The target is peptide deformylase from Gemmatimonadota, an enzyme that removes the formyl group from the N-terminus of newly made proteins. The sequence used here may be only one domain of it.

Target sequence: MCGTRSRLPRRNTRWAGRSPRPRSVPRSGSCSITDVGPNDFLVWDDCFSFPELLVRVTRAHAVTVSYTDLKGKQRTMEAEGPMAELLQHEIDHLDGILALDRPSGVDPFAFRVEWEKLHPPEERYGPPKPREV

The site spans a stretch of strand bearing the charged target residues D69, K73, R75, E78 and E80, a nonpolar patch around M77, P82, M83 and L86, and helical P121 and E122, with loops at the edges. The binder is an 81-residue minibinder that meets it mainly through its second and third helices.

Starting binder: PSLEEQFNEVKAEAREVERKVAENPASDEIEDDLEDLNKKFLKVQRELAKDPELHPLYIEAQKVLANVMENGYDKLEAALQ

Predicted structure:
């Protein structure tokens, strides 16, 4: 799948209330979004360079991604929810865009420790809603 | 079959893919298996999303899929380097 995994230390925590670093996909690096579903959701996303921060970001709830796999074959993947967020986060990194570059709404920053005292991990992902023009 | 039974079936398939990855992480089949698994999970997730009473299963499905996909691709990448 898409990503830049060889450039970062690996993390063993996902989704479950820890701040996971995304794990990368193919070494050939070509990866793009080819379709976007009609809904957005708000996400408290990890800040790659500042692991103690969460950033509120608007993401597409569903995407289709085209990528070159580890054997050089062209593939597509549909993703929704947390997987869609992960792919959009990783594709942004390939373009030099960080979660910090996409804050959304009022008070879009939180310290992880404080946020986690108040919220269970599943609240990192808001409900899908039609995209606002 | 019930939607919970369908979910249990795709979870069992995820465990089988994990076993195949652990046994031979460089296998030519792994990327196809992960792609097929993703498609099956999305079908179940979309049905789970329609029923608020099944929200805990919907959340679990998202977690299981993300974990299997990331771990599968990580192990494949490591084996080919």
């Amino acid at each position: 799948m898409c990503g830049t995994r060889s450039r970062l230390p690996r993390r063993n925590t996902r989704w479950a209330g820890r701040s996971p670093r995304p794990r990368s996909v193919p070494r050939s690096g070509s990866c793009s979004i080819t379709d976007v579903g009609p809904n957005d959701f708000l996400v408290w996303d990890d800040c790659f360079s500042f692991p103690e921060l969460l950033v509120r970001v608007t993401r597409a709830h569903a995407v289709t991604v085209s990528y070159t796999d580890l054997k050089g074959k062209q593939r597509t993947m549909e993703a929704e929810g947390p997987m869609a967020e992960l792919l959009q986060h990783e594709i942004d990194h390939l373009d030099g865009i960080l979660a910090l570059d996409r804050p959304s709404g009022v008070d879009p920053f939180a310290f992880r420790v404080e946020w986690e005292k108040l919220h269970p991990p599943e609240e990192r992902y808001g409900p899908p809603k039609p995209r606002e023009v | 079959p019930s939607l919970e039974e369908q979910f249990n079936e795709v979870k069992a398939e995820a465990r089988e893919v994990e076993r195949k990855v652990a046994e031979n992480p460089a296998s030519d089949e792994i990327e196809d298996d992960l792609e097929d698994l993703n498609k099956k999970f999305l079908k179940v997730q979309r049905e789970l999303a329609k029923d608020p009473e099944l929200h805990p299963l919907y959340i679990e499905a998202q977690k299981v899929l993300a974990n299997v996909m990331e771990n599968g691709y990580d192990k494949l990448e490591a084996a080919l380097q």

All structures and outcomes here are computed, and every statement about binding rests on a prediction of the interface, not a measurement. Each mutant is a change to the binder, compared with the reference, the best design up to that point.

## Mutant 1: Y73F

With Y73F, the binder is predicted to hold the target about as firmly. In helix 3, Y73 rests against target V25 and hydrogen-bonds to target Y67. Phenylalanine lacks the hydroxyl for that bond and lies against target P26 and M77 instead. The nonpolar contacts may make up for the loss. The starting design remains the reference.

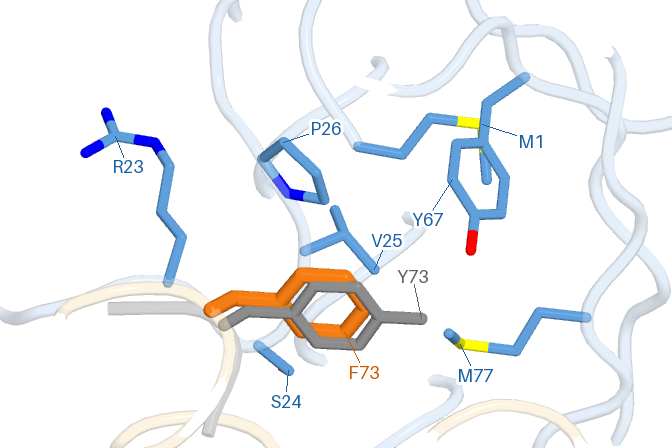
Y73F near target V25, P26, Y67 and M77, with the old side chain in gray, the new one in orange and target residues in blue. In every panel, a dashed line is a polar contact in that particular model; the text follows the consensus of the predictions, so the two can differ.

## Mutant 2: E35Q

With E35Q, the binder is expected to bind more tightly. E35, in helix 2, forms a salt bridge with target R75, while the neutral glutamine hydrogen-bonds to target Y67. Binder E31 also gains a hydrogen bond to Y67, and binder I59 comes against target E122. Binder D32 already pairs with R75, so a second acid may be worth less than these new contacts. E35Q is carried forward.

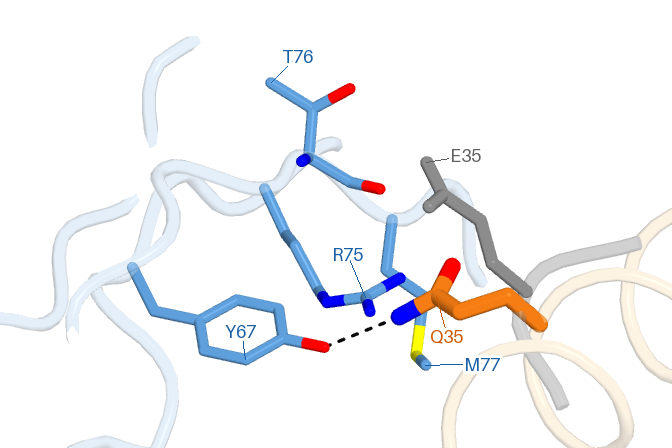
E35Q with target Y67, R75, T76 and M77.

## Mutant 3: K63M

Should the binder carry K63M, its predicted affinity falls. K63, in helix 3, makes a salt bridge with target E122. Methionine gives this up to lie against target P121 and Y125, the pose shifts, and binder E31 loses its hydrogen bond to target Y67. In this background the new packing apparently does not repay the lost polar contacts. The change is dropped.

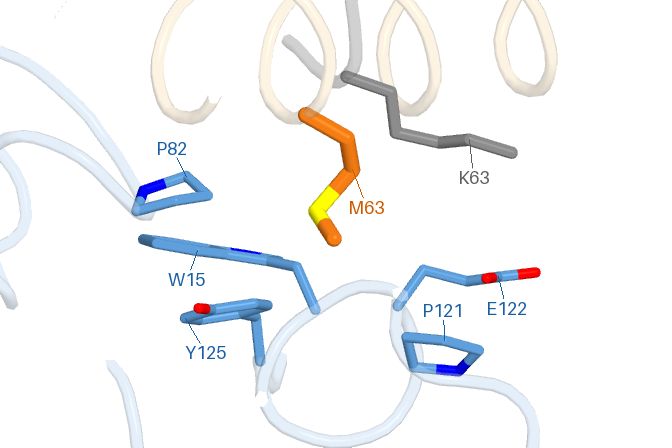
K63M with target P121, E122 and Y125.

## Mutant 4: E77D

Taken on its own, E77D appears binding-neutral in the model. E77, in helix 3, hydrogen-bonds to the backbone of target M1. The shorter aspartate only grazes target T4 and L70, and the pose moves. The bond to the target's N-terminus seems to contribute little. The reference keeps E77.

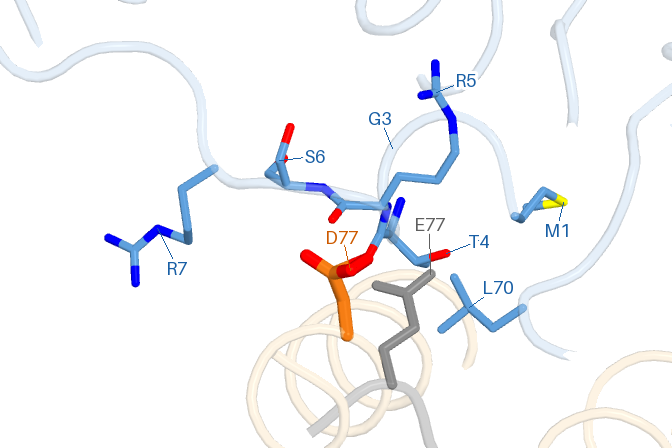
E77D with target M1, T4 and L70.

## Mutant 5: L65R

As a result of L65R, computed affinity decreases sharply. L65, in helix 3, sits against target M83, and with arginine there the binder can no longer be placed reliably. A likely reason is that a long, charged side chain is costly to bury against methionine. L65 stays.

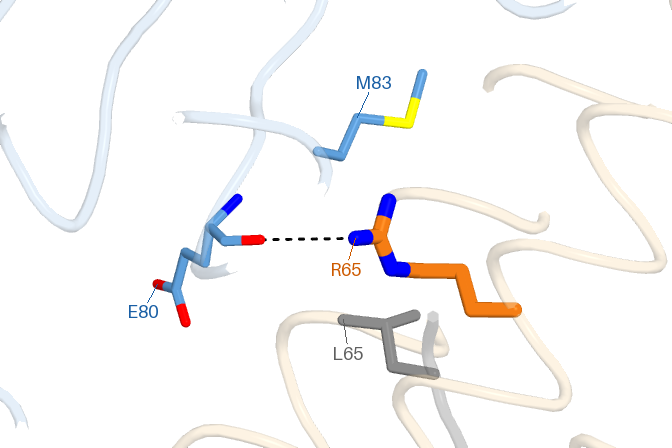
L65R with target E80 and M83.

## Mutant 6: D32R

With D32R, the modelled binder holds the target far less firmly. D32, in helix 2, pairs with target R75, whereas arginine finds no stable partner. Binder Q35 gains contact with target M77, but binder A66 comes away from target M83. The reversal puts a positive charge beside target K73 and R75, which probably repel it. The change is discarded.

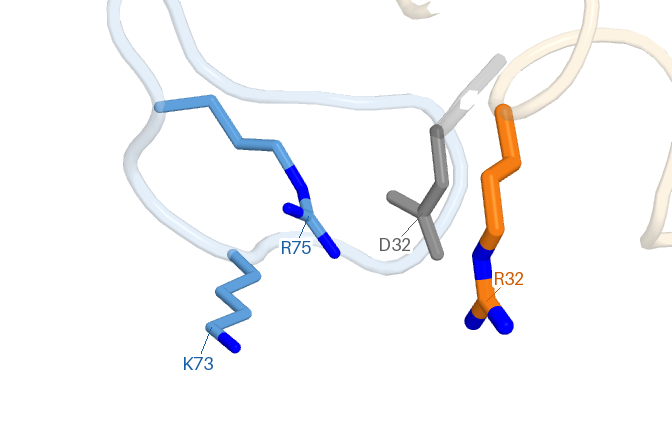
D32R with target K73 and R75.

## Mutant 7: D32E

With D32E, the binder is expected to bind about as tightly. Glutamate keeps the salt bridge to target R75 and also reaches target K73. The pose shifts, and binder Q35 gains a hydrogen bond to the backbone of target T76. Beside D32R, this suggests that charge matters more than length here. The reference keeps D32.

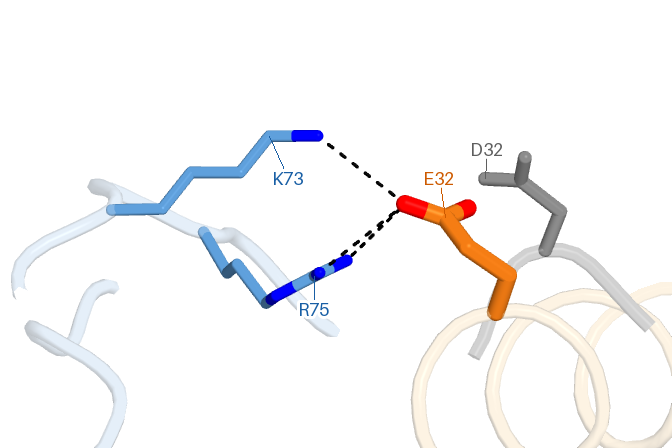
D32E with target K73 and R75.

## Mutant 8: Q62L

Should the binder carry Q62L, its predicted affinity drops steeply. Q62, in helix 3, lies against target P82. Leucine might seem a natural partner for proline, yet the mutant has no dependable binding pose. Its branched shape or lack of a polar tip could be responsible, but the contacts do not settle this. Q62 stays.

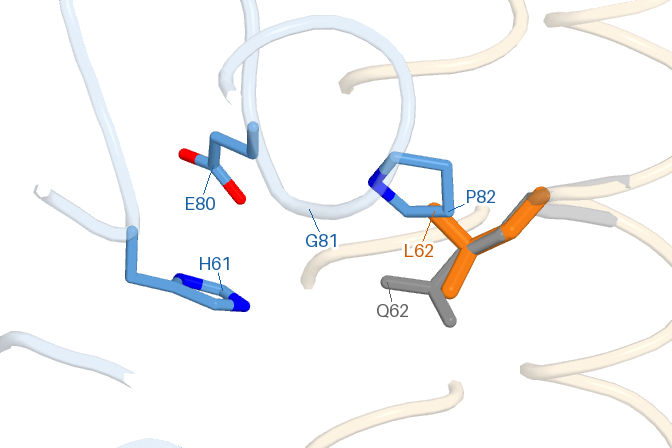
Q62L, laid onto the reference pose, with target H61, E80, G81 and P82.

## Mutant 9: L42K

Taken on its own, L42K is predicted to disfavor binding strongly. L42, in helix 2, rests against target E78 and E80. Lysine would complement their charge, but no reliable complex emerges. Leucine may be covering the nonpolar stems of these glutamates, so nearby acids do not necessarily call for a base. L42 is retained.

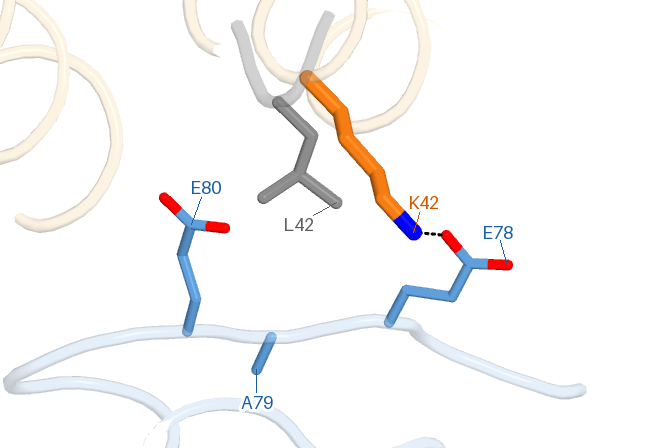
L42K with target E78, A79 and E80.

## Mutant 10: K63R

As a result of K63R, computed affinity holds roughly steady. The lysine's salt bridge to target E122 disappears, the arginine just brushes target W15, and the pose shifts. That particular bridge therefore seems dispensable, although the contacts do not show what compensates for it. The reference is unchanged.

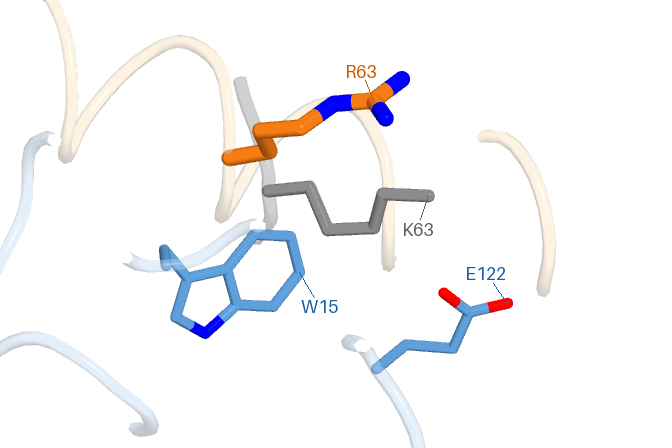
K63R with target W15 and E122.

## Mutant 11: A66K

With A66K, the binder is predicted to hold the target more firmly. The small A66, in helix 3, reaches only target M83. Lysine extends across target P82, M83 and L86 and hydrogen-bonds to target Y125. Its hydrocarbon stem probably fills space that alanine leaves open, while its amine finds a polar partner. The reference is now E35Q/A66K.

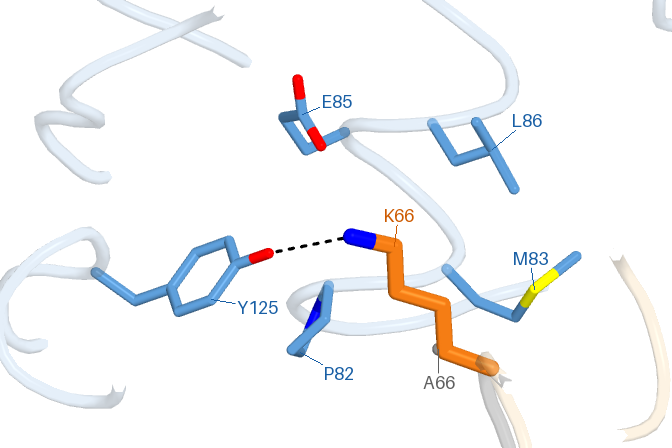
A66K with target P82, M83, L86 and Y125.

## Mutant 12: L80I

With L80I, the binder is expected to bind just about as tightly. At the end of helix 3, both leucine and isoleucine touch target L70. This nonpolar contact seems indifferent to where the side chain branches. The reference keeps L80.

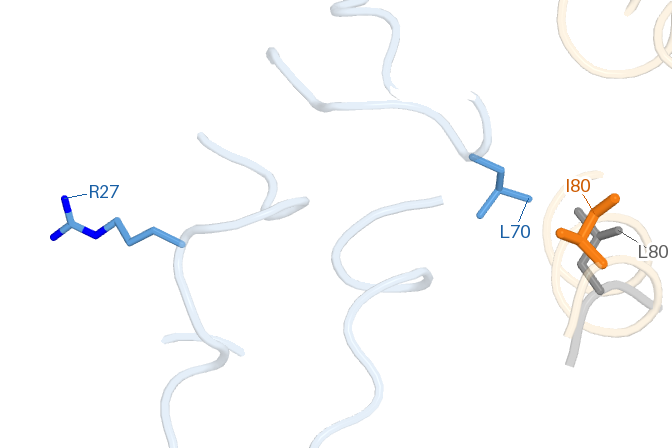
L80I with target R27 and L70.

## Mutant 13: Q62V

Should the binder carry Q62V, its predicted affinity falls a long way. Valine still touches target P82, as glutamine does, but other contacts suffer. Binder K66 loses P82 and its hydrogen bond to target Y125, and binder Y73 leaves target M77. Touching the proline is apparently not enough, and glutamine may help seat helix 3 as a whole. The change is dropped.

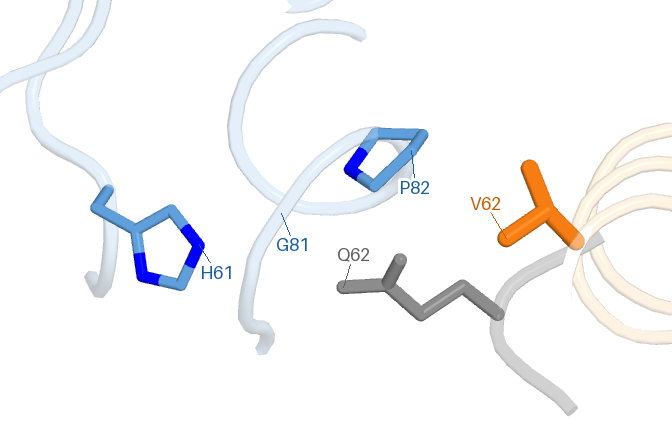
Q62V with target H61, G81 and P82.

## Mutant 14: K63M

Made on the E35Q/A66K reference, K63M appears to favor binding in the model. Here K63 has no lasting contact with the target, so there is no salt bridge to sacrifice. Methionine settles against target P121, E122 and Y125, although binder K66 lets go of target L86.

The same change lowers predicted affinity in mutant 3, and the two backgrounds differ only by A66K. Lysine at 66 seems to leave position 63 free for nonpolar packing, so a rejected change can be worth revisiting once a neighbor changes. K63M is carried forward.

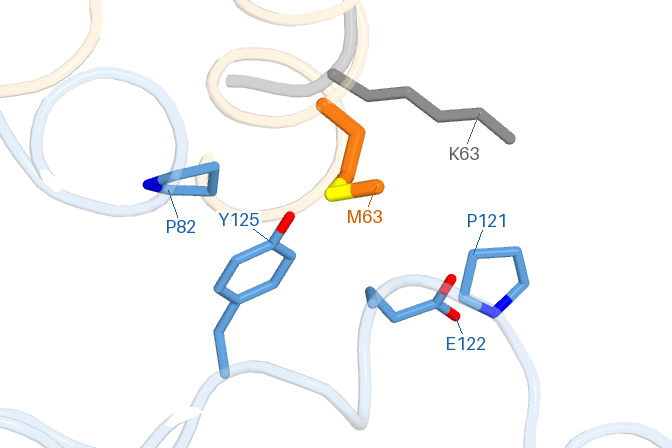
K63M with target P82, P121, E122 and Y125.

## Mutant 15: D74E

As a result of D74E, computed affinity is essentially unchanged. D74, in helix 3, forms a salt bridge with target R7, which the longer glutamate hardly reaches. Binder D32 also loses a bridge to target K73. Neither pairing seems to carry much weight. D74 stays.

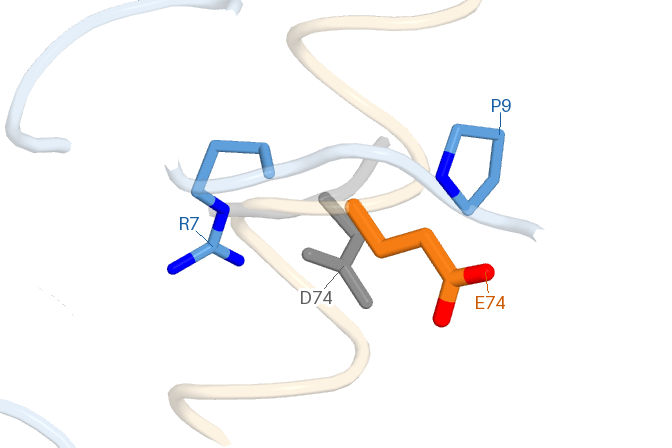
D74E with target R7 and P9.

## Mutant 16: Q62T

With Q62T, the modelled binder holds the target much less firmly. Threonine replaces the glutamine lying against target P82, and no trustworthy pose results. Since leucine and valine also fare badly, polarity alone does not appear to be the requirement. All three branch closer to the backbone than glutamine, whose reach and shape may be what fits. Q62 is retained.

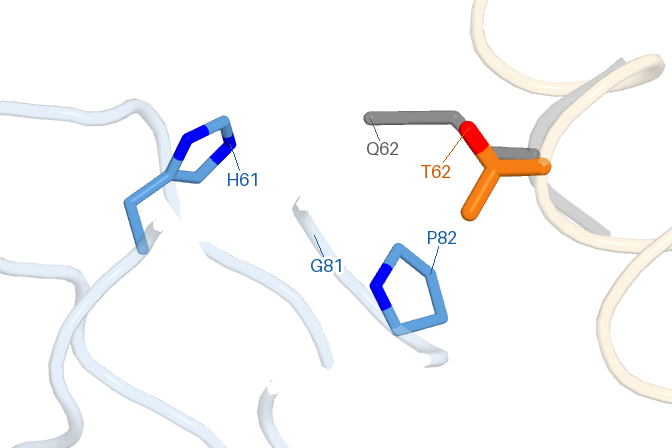
Q62T, laid onto the reference pose, with target H61, G81 and P82.

## Mutant 17: R46Y

With R46Y, the binder is expected to bind about as tightly. R46, in helix 2, forms salt bridges with target E78 and E80, while tyrosine makes no consistent contact. The pose shifts: binder D28 loses its bridge to target K71, and binder E31 leaves target Y67 and R75 to touch target L70 and hydrogen-bond to its backbone. Binder Q35 also meets target M77. These gains may offset the losses. The reference keeps R46.

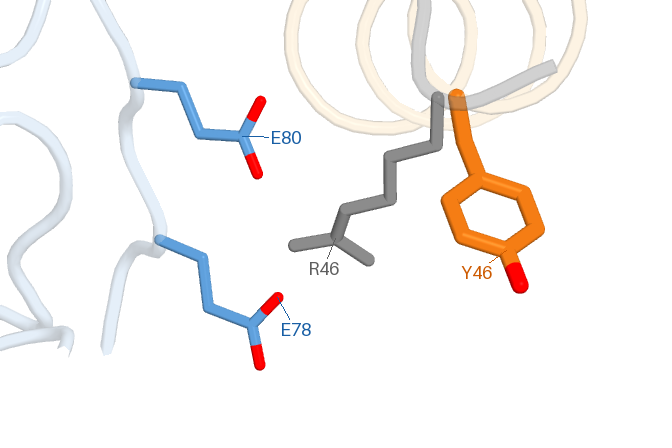
R46Y with target E78 and E80.

## The resulting design

The best design is E35Q/K63M/A66K. Its interface is modelled with confidence, and it is predicted to bind far better than the starting binder.

Final binder: PSLEEQFNEVKAEAREVERKVAENPASDEIEDDLQDLNKKFLKVQRELAKDPELHPLYIEAQMVLKNVMENGYDKLEAALQ

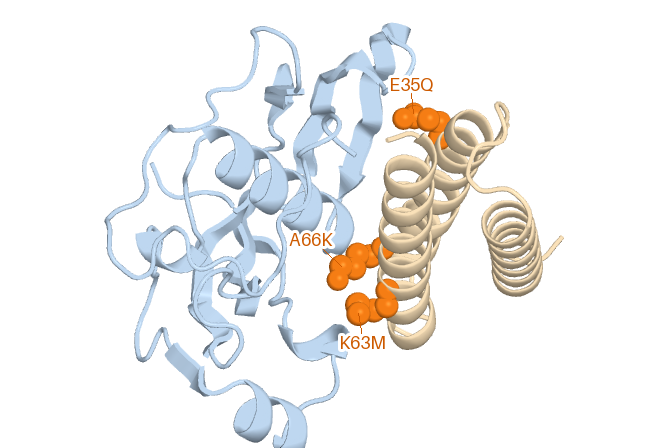
The final complex, with the target in pale blue, the binder in pale orange and the side chains that differ from the start as orange spheres.

## What this target wants

Along binder helix 3, the predictions favor glutamine at 62 against target P82, leucine at 65 against target M83, and lysine at 66 reaching across both. With that lysine present, they favor methionine at 63 against target P121, E122 and Y125.

Along helix 2, they favor an acid of either length at 32 facing target K73 and R75, glutamine over glutamate at 35 to hydrogen-bond with target Y67, and leucine at 42 against target E78 and E80. Binder positions 46, 73, 74, 77 and 80 each tolerate the one alternative tried, even where a salt bridge or hydrogen bond is lost.

The predictions weigh against arginine at 32 or 65, lysine at 42, leucine, valine or threonine at 62, and methionine at 63 while 66 is still alanine.